# A nanobody against an actinomycete antibiotic biosynthesis monooxygenase

The nanobody covered a patch of this monooxygenase where a helical stretch lay beside several β-strands. Aliphatic and aromatic side chains made much of the surface hydrophobic, with polar groups among them and a strand backbone available for hydrogen bonding.

Target sequence: MSLVVVATMVPKPEFRDDVIATLEDVIARVHAEDAGCEVYSLNEGPDRLVMIEKWASPEDLQAHSTSPAFQALTAALEGKMAQDMDVQILQPHPAGTPGQGQV

Starting nanobody: QLQLQESGPGLVKPSETLSLTCTVSGGSIRVFYVNWGWIRQPPGKGLEWIGHINFNGPSKYNPSLENRVTISVDTSKNQFSLKLSSVTAADTAVYYCARVLALALGNFIELVRGQGTLVTVSS

Structure prediction before any mutation:
């Protein structure tokens, strides 16, 4: 079954641009390397950054969480966050059109 | 291949604390997006979830047990543990450790389960 992930990062203000640059590099790696990645997108809020993700299976998300790309991300973010990352793993609930009613 | 192995005393006296350790091999306990949990099955009954924890926190416990249960992680030993205080004969069960995906709705998907260890609560 597919899974949707919403991951919220709150970087320390002095590291926000650095974290964005790191995420841009990691996104490229995830798209190229991590099997089952259907969406892996960065979204900016005022004091936070939000990843919206879709994975083809629980096994694919599990593999991503230990992938070289993700491990490089967590290593690069060490010491740069104002609070712990918040991760919500969600079940899709399709409704309406396929293009508008699901991630 | 990731494996989970329970260890600890098989016999615990009433009113004491049941203490179990799960050793993770073939992979790291520091796995982002997964939680490490404990399940039990009393003789002749169904499975009952006890709780789970991320290596980074936080923990979530079955409300019926939460005042007696603590789950902890020791990343340096690649282990996580269960302590269940004030046990009675009703706590006699096969105890399993597990790796799970904890969904935001409160349910979870079991990814890997250990072999299980019987703990008997008896005088």
């Amino acid at each position: 079954m597919s899974l949707v992930v919403v991951a919220t990062m709150v970087p320390k203000p002095e590291f926000r641009d650095d974290v964005i640059a790191t995420l841009e590099d990691v996104i490229a790696r995830v798209h190229a390397e991590d099997a089952g990645c259907e969406v892996y997108s960065l979204n900016e809020g005022p004091d936070r950054l939000v990843m919206i993700e879709k994975w083809a299976s629980p096994e694919d998300l599990q593999a991503h969480s230990t992938s070289p790309a993700f491990q490089a991300l967590t290593a690069a973010l060490e010491g740069k966050m104002a609070q712990d990352m918040d991760v919500q793993i969600l079940q899709p609930h399709p409704a309406g059109t396929p293009g508008q009613g699901q991630v | 291949q990731l494996q989970l192995q329970e260890s600890g005393p098989g016999l615990v006296k009433p009113s004491e604390t049941l203490s179990l350790t799960c050793t993770v091999s073939g992979g790291s306990i520091r796995v982002f997006y997964v939680n490490w949990g404990w399940i039990r099955q009393p003789p002749g009954k169904g499975l009952e979830w006890i709780g789970h924890i991320n290596f980074n926190g936080p923990s979530k416990y079955n409300p019926s047990l939460e005042n007696r249960v603590t789950i902890s992680v020791d990343t340096s030993k690649n282990q996580f543990s269960l302590k269940l205080s004030s046990v009675t004969a009703a706590d006699t069960a096969v105890y399993y450790c597990a790796r799970v995906l904890a969904l935001a709705l409160g349910n979870f998907i079991e990814l890997v389960r250990g072999q299980g260890t019987l703990v008997t609560v008896s005088s």

Every outcome here is a prediction drawn from a computed structure, and neither was measured. Numbering is sequential along each chain and follows no antibody scheme.

In the starting model, the binder's CDR1 set Tyr33 among target Val5, Leu61, His64, Ser65, Phe70 and Val87, with a hydrogen bond to target Glu53. Its CDR3 reached from target Pro58 and Gln62 on the helical side to Ile89 and Gln91. Each mutant was built on the incumbent, the best design so far, and compared with it.

## Leu105Tyr and Leu111Val

These substitutions were predicted to reduce affinity sharply. Both CDR3 leucines had been peripheral, Leu105 grazing target Gln91 and Leu111 grazing target Pro58 and Gln62. The mutant could not be placed reliably, and such light contacts did not explain so large a loss.

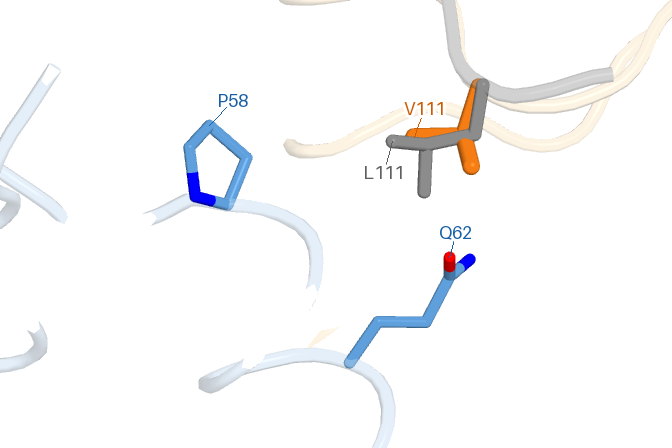
Leu111Val near target Pro58 and Gln62, with the old side chain gray, the new one orange and target residues blue. Dashes in these pictures mark polar contacts in a single prediction; the text follows the consensus of the predictions, so the two can differ.

## Phe32Tyr and Leu101Val

With these swaps, the modelled binder became neither tighter nor weaker, and the starting design stayed. In CDR1, Tyr32 kept target Phe70 but exchanged Met85 for Thr74, while in CDR3, Val101 traded target Pro58 for Ile89. Binder Val34 and Leu111 settled against target Gln62 and Pro58, respectively, so gains and losses may have balanced.

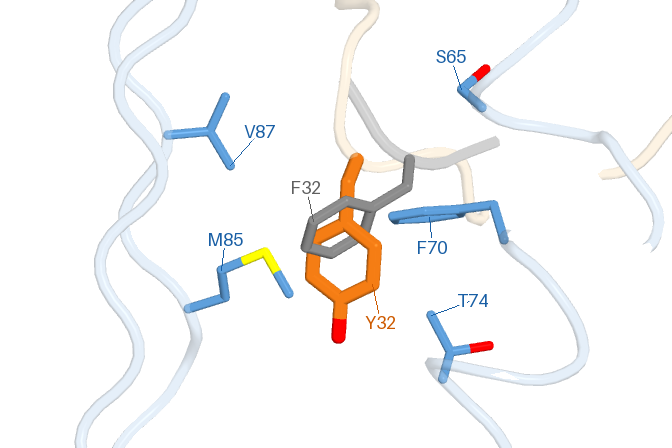
Phe32Tyr with target Ser65, Phe70, Thr74, Met85 and Val87.

## Ala104Pro and Leu105Phe

The computed binding outlook for this CDR3 pair was negative. Ala104 had made a main-chain hydrogen bond with target Ile89, and Leu105 had brushed target Gln91. No dependable complex emerged. Proline lacks an amide hydrogen and restricts the backbone, so it may have disturbed that pairing, although the phenylalanine could also have contributed.

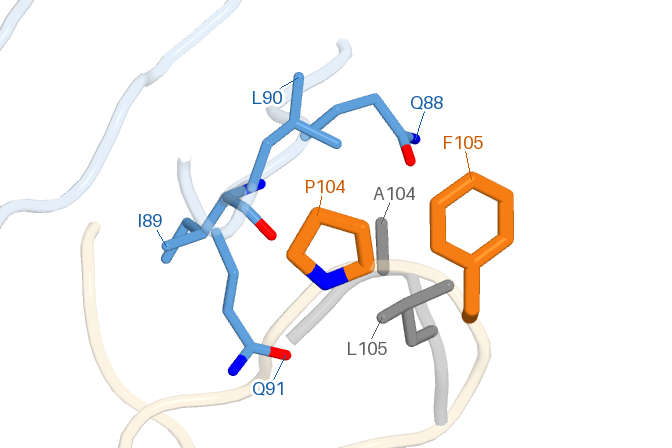
Ala104Pro and Leu105Phe laid onto the earlier design's pose, beside target Gln88, Ile89, Leu90 and Gln91.

## Asn56Lys and Arg99Ala

This mutant was expected to keep about the incumbent's affinity and was not adopted. Asn56 in CDR2 had only skimmed target Asp84, whereas Arg99 in CDR3 had packed and hydrogen-bonded against target Gln62. Neither replacement held a steady contact, though binder Tyr33 gained target Ile89. The arginine's bond therefore seemed dispensable in this setting.

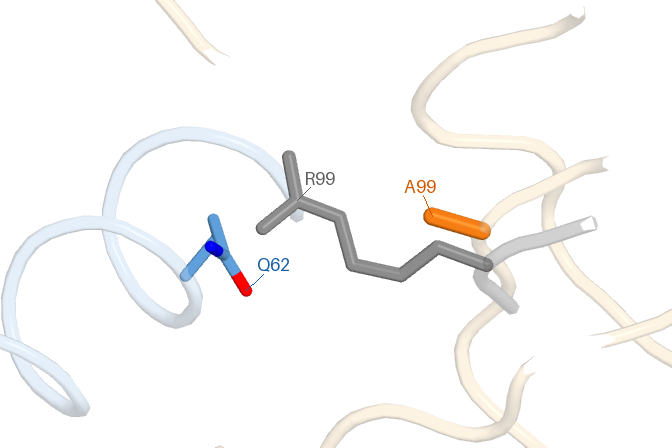
Arg99Ala beside target Gln62.

## Phe32Leu and Val34Phe

These CDR1 substitutions lowered predicted affinity. Phe32 had rested on target Phe70 and Met85, with Val34 just reaching target Gln62, and the mutant's position was uncertain. Shifting bulk from one side of binder Tyr33 to the other may have spoiled the loop's fit.

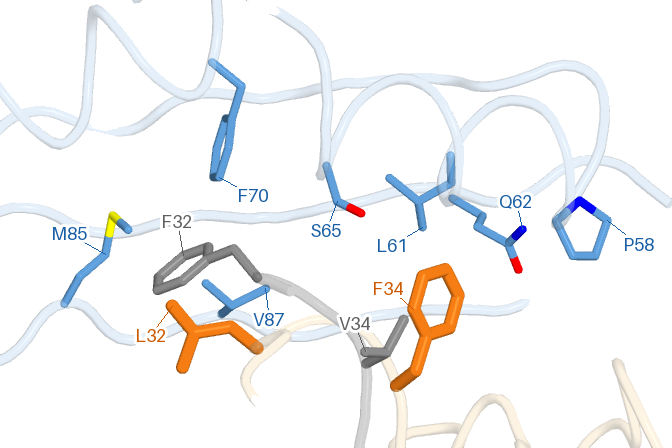
Phe32Leu and Val34Phe with target Pro58, Leu61, Gln62, Ser65, Phe70, Met85 and Val87.

## Leu101Met and Ala102Tyr

Once these CDR3 swaps were introduced, the nanobody became a weaker binder in the model. Met101 kept target Pro58 and added Leu61 and Ile89, while Tyr102, like the alanine, hardly met target Ile89. Elsewhere, binder Tyr33 lost its hydrogen bond to target Glu53 and its packing on His64, and binder Leu103 left target Gln91. The extra local packing apparently came at the expense of other contacts.

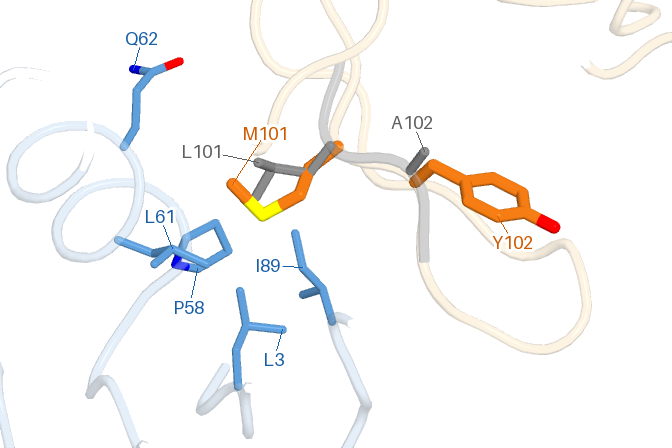
Leu101Met and Ala102Tyr with target Leu3, Pro58, Leu61, Gln62 and Ile89.

## Tyr33Phe and Leu101Asp

The predicted outlook for these swaps was strongly negative. Phe33 lacked the hydroxyl suited to bonding with target Glu53, and Asp101 put a charge where leucine had lain against target Pro58. Either could have been costly, and with no trustworthy pose I could not separate them.

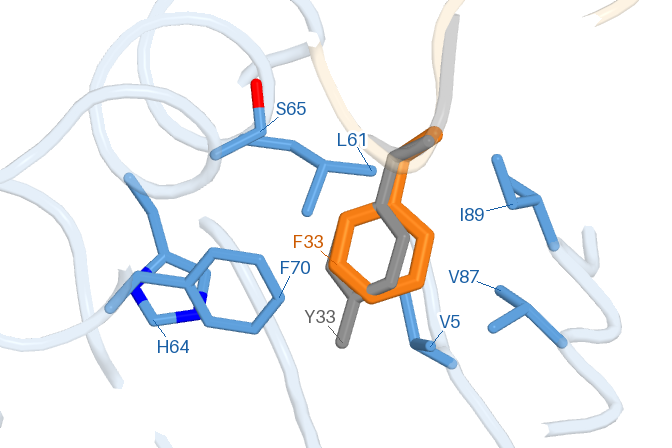
Tyr33Phe laid onto the earlier design's pose, among target Val5, Leu61, His64, Ser65, Phe70, Val87 and Ile89.

## Leu103Ile and Leu111Phe

This CDR3 mutant was expected to lose affinity. Leu103 had lain against target Ile89 and Gln91, and Leu111 at the fringe of target Pro58 and Gln62. The model found no convincing placement. Both swaps preserved hydrophobicity, which suggested a problem of shape.

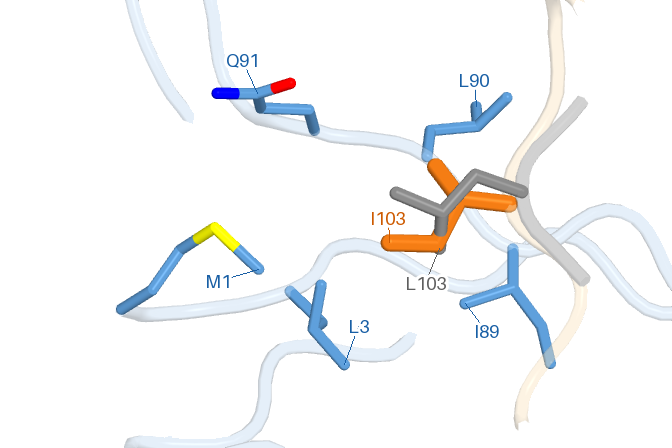
Leu103Ile with target Met1, Leu3, Ile89, Leu90 and Gln91.

## Asn56Arg and Leu101Ile

These substitutions enhanced predicted affinity, and the mutant became the incumbent. Where Leu101 had packed only against target Pro58, Ile101 also reached Leu3 and Ile89. Binder Ile109 gained target Leu3, and binder Val34 gained target Gln62. Arg56 merely moved a glancing contact from target Asp84 to Met85. Isoleucine plausibly suited the hydrophobic space between helix and strands, though neither swap was tested alone.

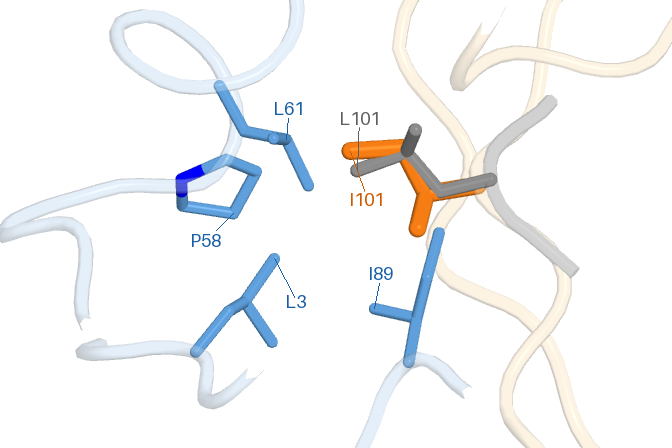
Leu101Ile with target Leu3, Pro58, Leu61 and Ile89.

## Phe32Ile and Ala104Gly

With this pair, the modelled binder became much weaker. In the incumbent, Phe32 touched target Phe70, Met85 and Val87, and Ala104 packed against target Gln88 while bonding to the Ile89 backbone. The mutant had no well-defined binding mode. Glycine may have loosened CDR3 just as the loss of the ring altered the fit of CDR1.

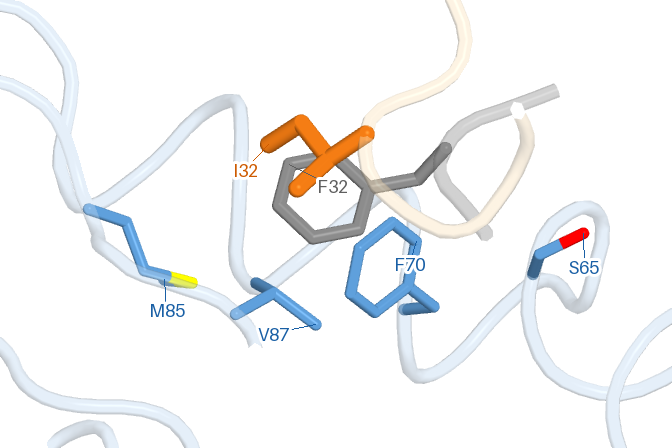
Phe32Ile with target Ser65, Phe70, Met85 and Val87.

## Phe32Asp and Ile101Val

The computed outlook here was markedly negative. Asp32 kept target Phe70 and made a backbone hydrogen bond to Ser65, but gave up Met85 and Val87. Val101 held target Ile89 while losing Leu3 and Pro58. Binder Tyr33 also lost target Val5, and binder Ile109 lost target Leu3. The new bond probably could not repay thinner packing and a charge beside nonpolar side chains.

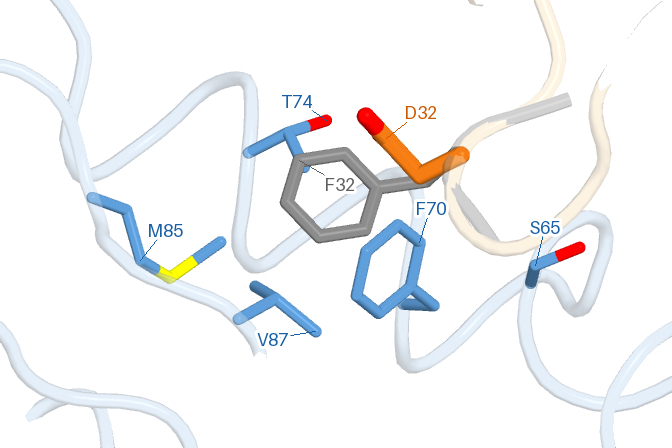
Phe32Asp with target Ser65, Phe70, Thr74, Met85 and Val87.

## Arg99Lys and Leu103Val

This mutant was predicted to lose a great deal of affinity. Arg99 had leaned on target Gln62, and Leu103 on target Ile89 and Gln91. Both swaps shortened a CDR3 side chain while keeping its character, so lost reach was a possible cause, but the modelled complex was too uncertain to confirm it.

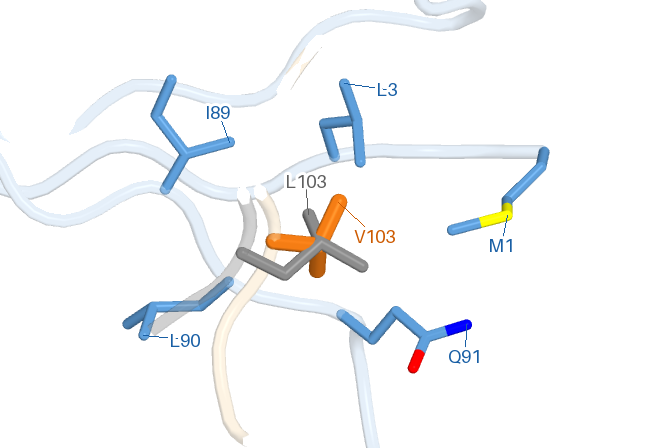
Leu103Val with target Met1, Leu3, Ile89, Leu90 and Gln91.

## Phe32Ile and Val34Leu

These substitutions greatly enhanced predicted affinity, and both were carried forward. Ile32 left target Phe70, Met85 and Val87 for Thr74, and Leu34 packed against target Ser65 instead of Gln62. Binder Arg30 gained a backbone hydrogen bond to target Gln71 and a salt bridge with Glu78. Binder Val31 added target Ser65, while Tyr33 lost target His64.

CDR1 seemed to have resettled along the helical side. The same Phe32Ile swap had fared very badly alongside Ala104Gly, so its companion evidently mattered, and the credit belonged to the pair.

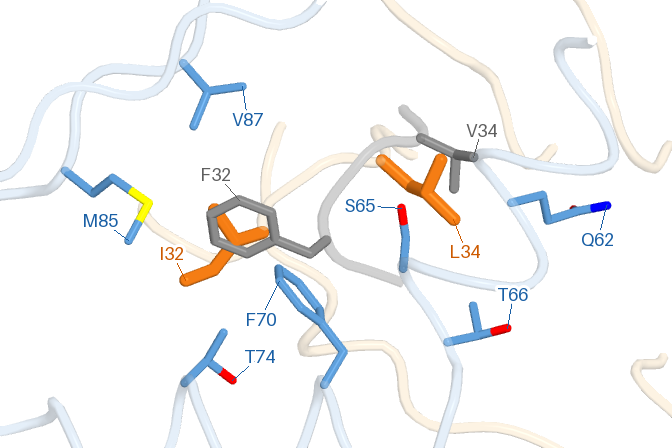
Phe32Ile and Val34Leu with target Gln62, Ser65, Thr66, Phe70, Thr74, Met85 and Val87.

## Leu34Ile and Leu111Arg

Once these swaps were made, predicted binding became far weaker. Leu34 had sat against target Ser65, and Leu111 by now packed against target Pro58 and Gln62. No reliable pose was obtained. Branching nearer the backbone may have unsettled CDR1, or arginine may have suited the nonpolar proline ring poorly.

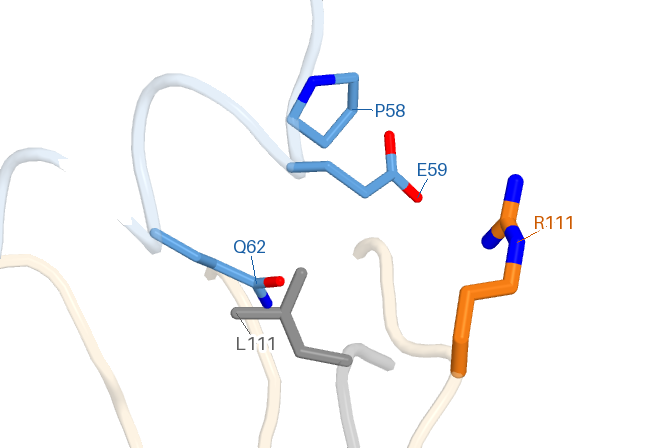
Leu111Arg with target Pro58, Glu59 and Gln62.

## Arg56Leu and Arg99Lys

The modelled outlook for this pair was very poor. In the incumbent, Arg56 hydrogen-bonded to the backbone of target Met85, and Arg99 to target Gln62. A leucine side chain cannot donate such a bond, and lysine offers a different reach and geometry from arginine. Losing those bonds was a plausible cause, although the mutant could not be positioned with confidence.

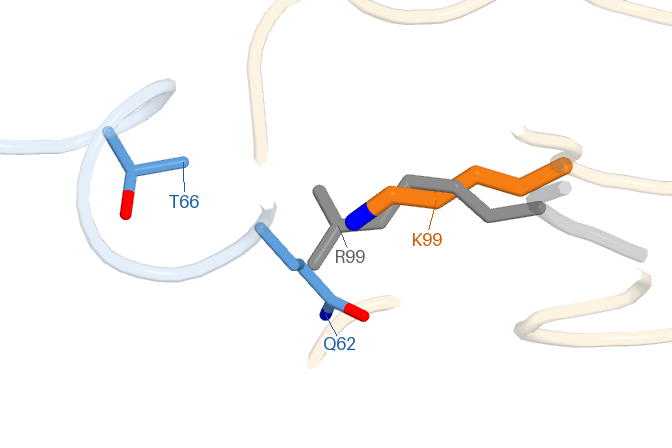
Arg99Lys with target Gln62 and Thr66.

## Ile101Val and Leu111Ile

This mutant was expected to lose affinity. Ile111 preserved the contacts with target Pro58 and Gln62, but Val101 again kept only target Ile89, and binder Ile109 again lost target Leu3. Binder Leu34 slipped from target Ser65 to Gln62. The repeated pattern suggested that the extra methyl group of Ile101 supported the packing around target Leu3.

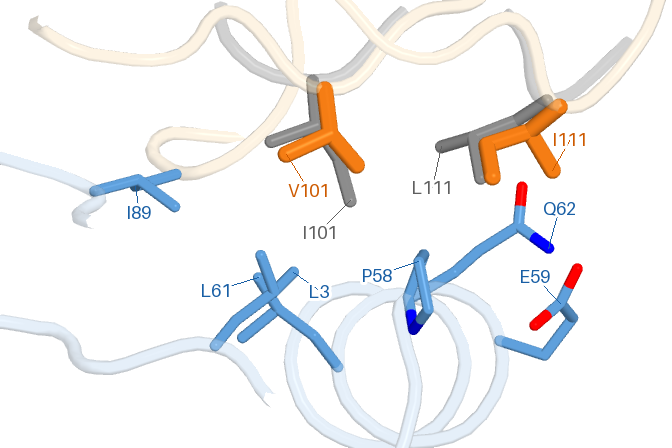
Ile101Val and Leu111Ile with target Leu3, Pro58, Glu59, Leu61, Gln62 and Ile89.

## Arg99Tyr and Ile109Val

These CDR3 substitutions cut predicted affinity steeply. Tyr99 retained both the packing and the hydrogen bond with target Gln62, while Val109 kept target Pro58 but lost Met1 and Leu3. In CDR1, Arg30 lost its bond to target Gln71, Tyr33 its packing against target Glu53, and Leu34 its contact with target Ser65. New contacts from binder Ile32, Tyr33 and Ile101 to target Val87, Ile89 and Leu61, respectively, apparently did not compensate.

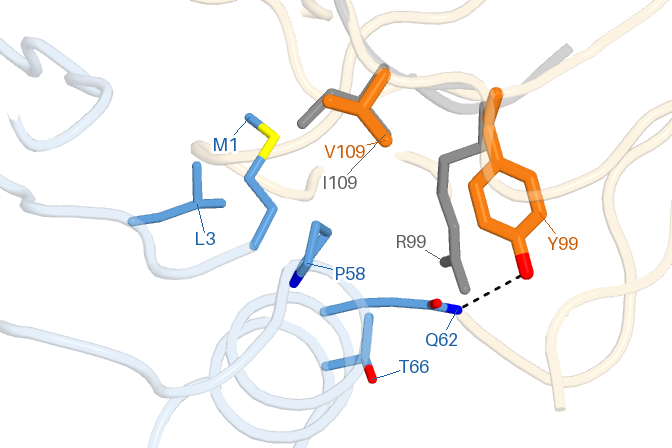
Ile109Val and Arg99Tyr with target Met1, Leu3, Pro58, Gln62 and Thr66.

## Arg30Asn and Leu111Thr

With these swaps, the modelled binder became much weaker. Neither new residue held a stable contact. Short, neutral Asn30 gave up the salt bridge to target Glu78 and the bond to Gln71, and the smaller, polar Thr111 left target Pro58 and Gln62. Binder Ile32 shifted from target Thr74 to Val87, while Tyr33 and Leu34 lost packing against target Glu53 and Ser65, respectively. Both loops appeared to have loosened their hold on the helical side.

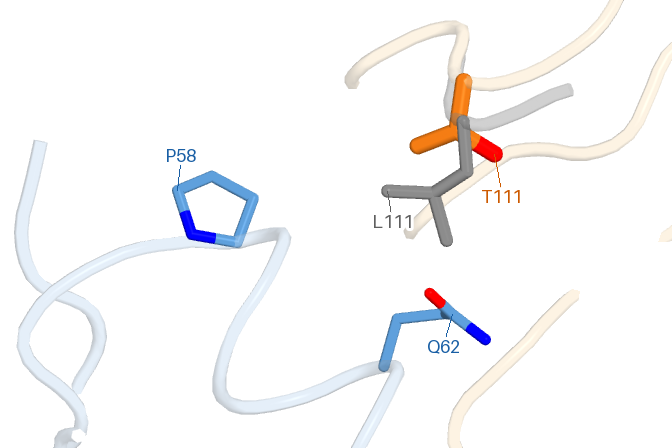
Leu111Thr with target Pro58 and Gln62.

## The design carrying Phe32Ile, Val34Leu, Asn56Arg and Leu101Ile

The best design overall combined these swaps. It was predicted to bind far better than the starting nanobody, and its interface was modelled with confidence.

Final sequence: QLQLQESGPGLVKPSETLSLTCTVSGGSIRVIYLNWGWIRQPPGKGLEWIGHINFRGPSKYNPSLENRVTISVDTSKNQFSLKLSSVTAADTAVYYCARVIALALGNFIELVRGQGTLVTVSS

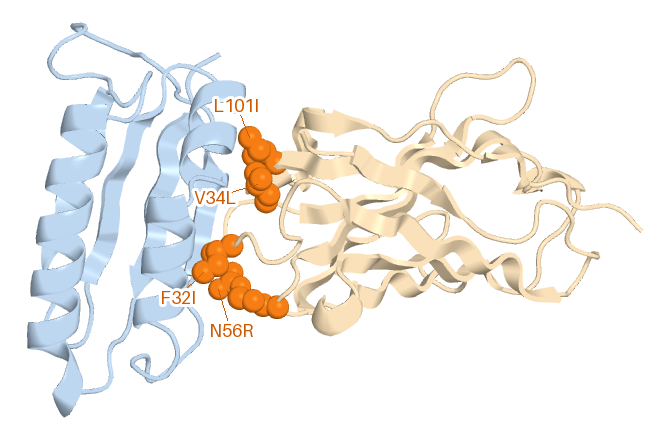
The whole final complex, with the target pale blue, the binder pale orange and the side chains that differ from the start as orange spheres.

## What this target wanted from a binder

In CDR1, the predictions favored a tyrosine at 33, its ring among target Val5, Leu61, Phe70 and Val87 and its hydroxyl available to Glu53. Around it they favored aliphatic Ile32 and Leu34 together, with Val31 on target Ser65 and Thr66 and the long, positive Arg30 reaching target Glu78.

In CDR3, they favored closely fitted aliphatic side chains: Ile101 and Ile109 over target Leu3 and Pro58, Leu103 on target Ile89 and Gln91, and Leu111 on target Pro58 and Gln62. Ala104 paired with the backbone of target Ile89. Binder Arg56 and Arg99 added hydrogen bonds to target Met85 and Gln62, though Arg99 had seemed dispensable early on.

The predictions disfavored mutants with aspartate at binder position 32 or 101, proline or glycine at 104, or valine in place of Ile101, Leu103 or Ile109. Because swaps always came in pairs, each of these preferences remained an inference. Added packing did not help predicted affinity when the polar contacts of Tyr33 or Arg30 were lost along with it.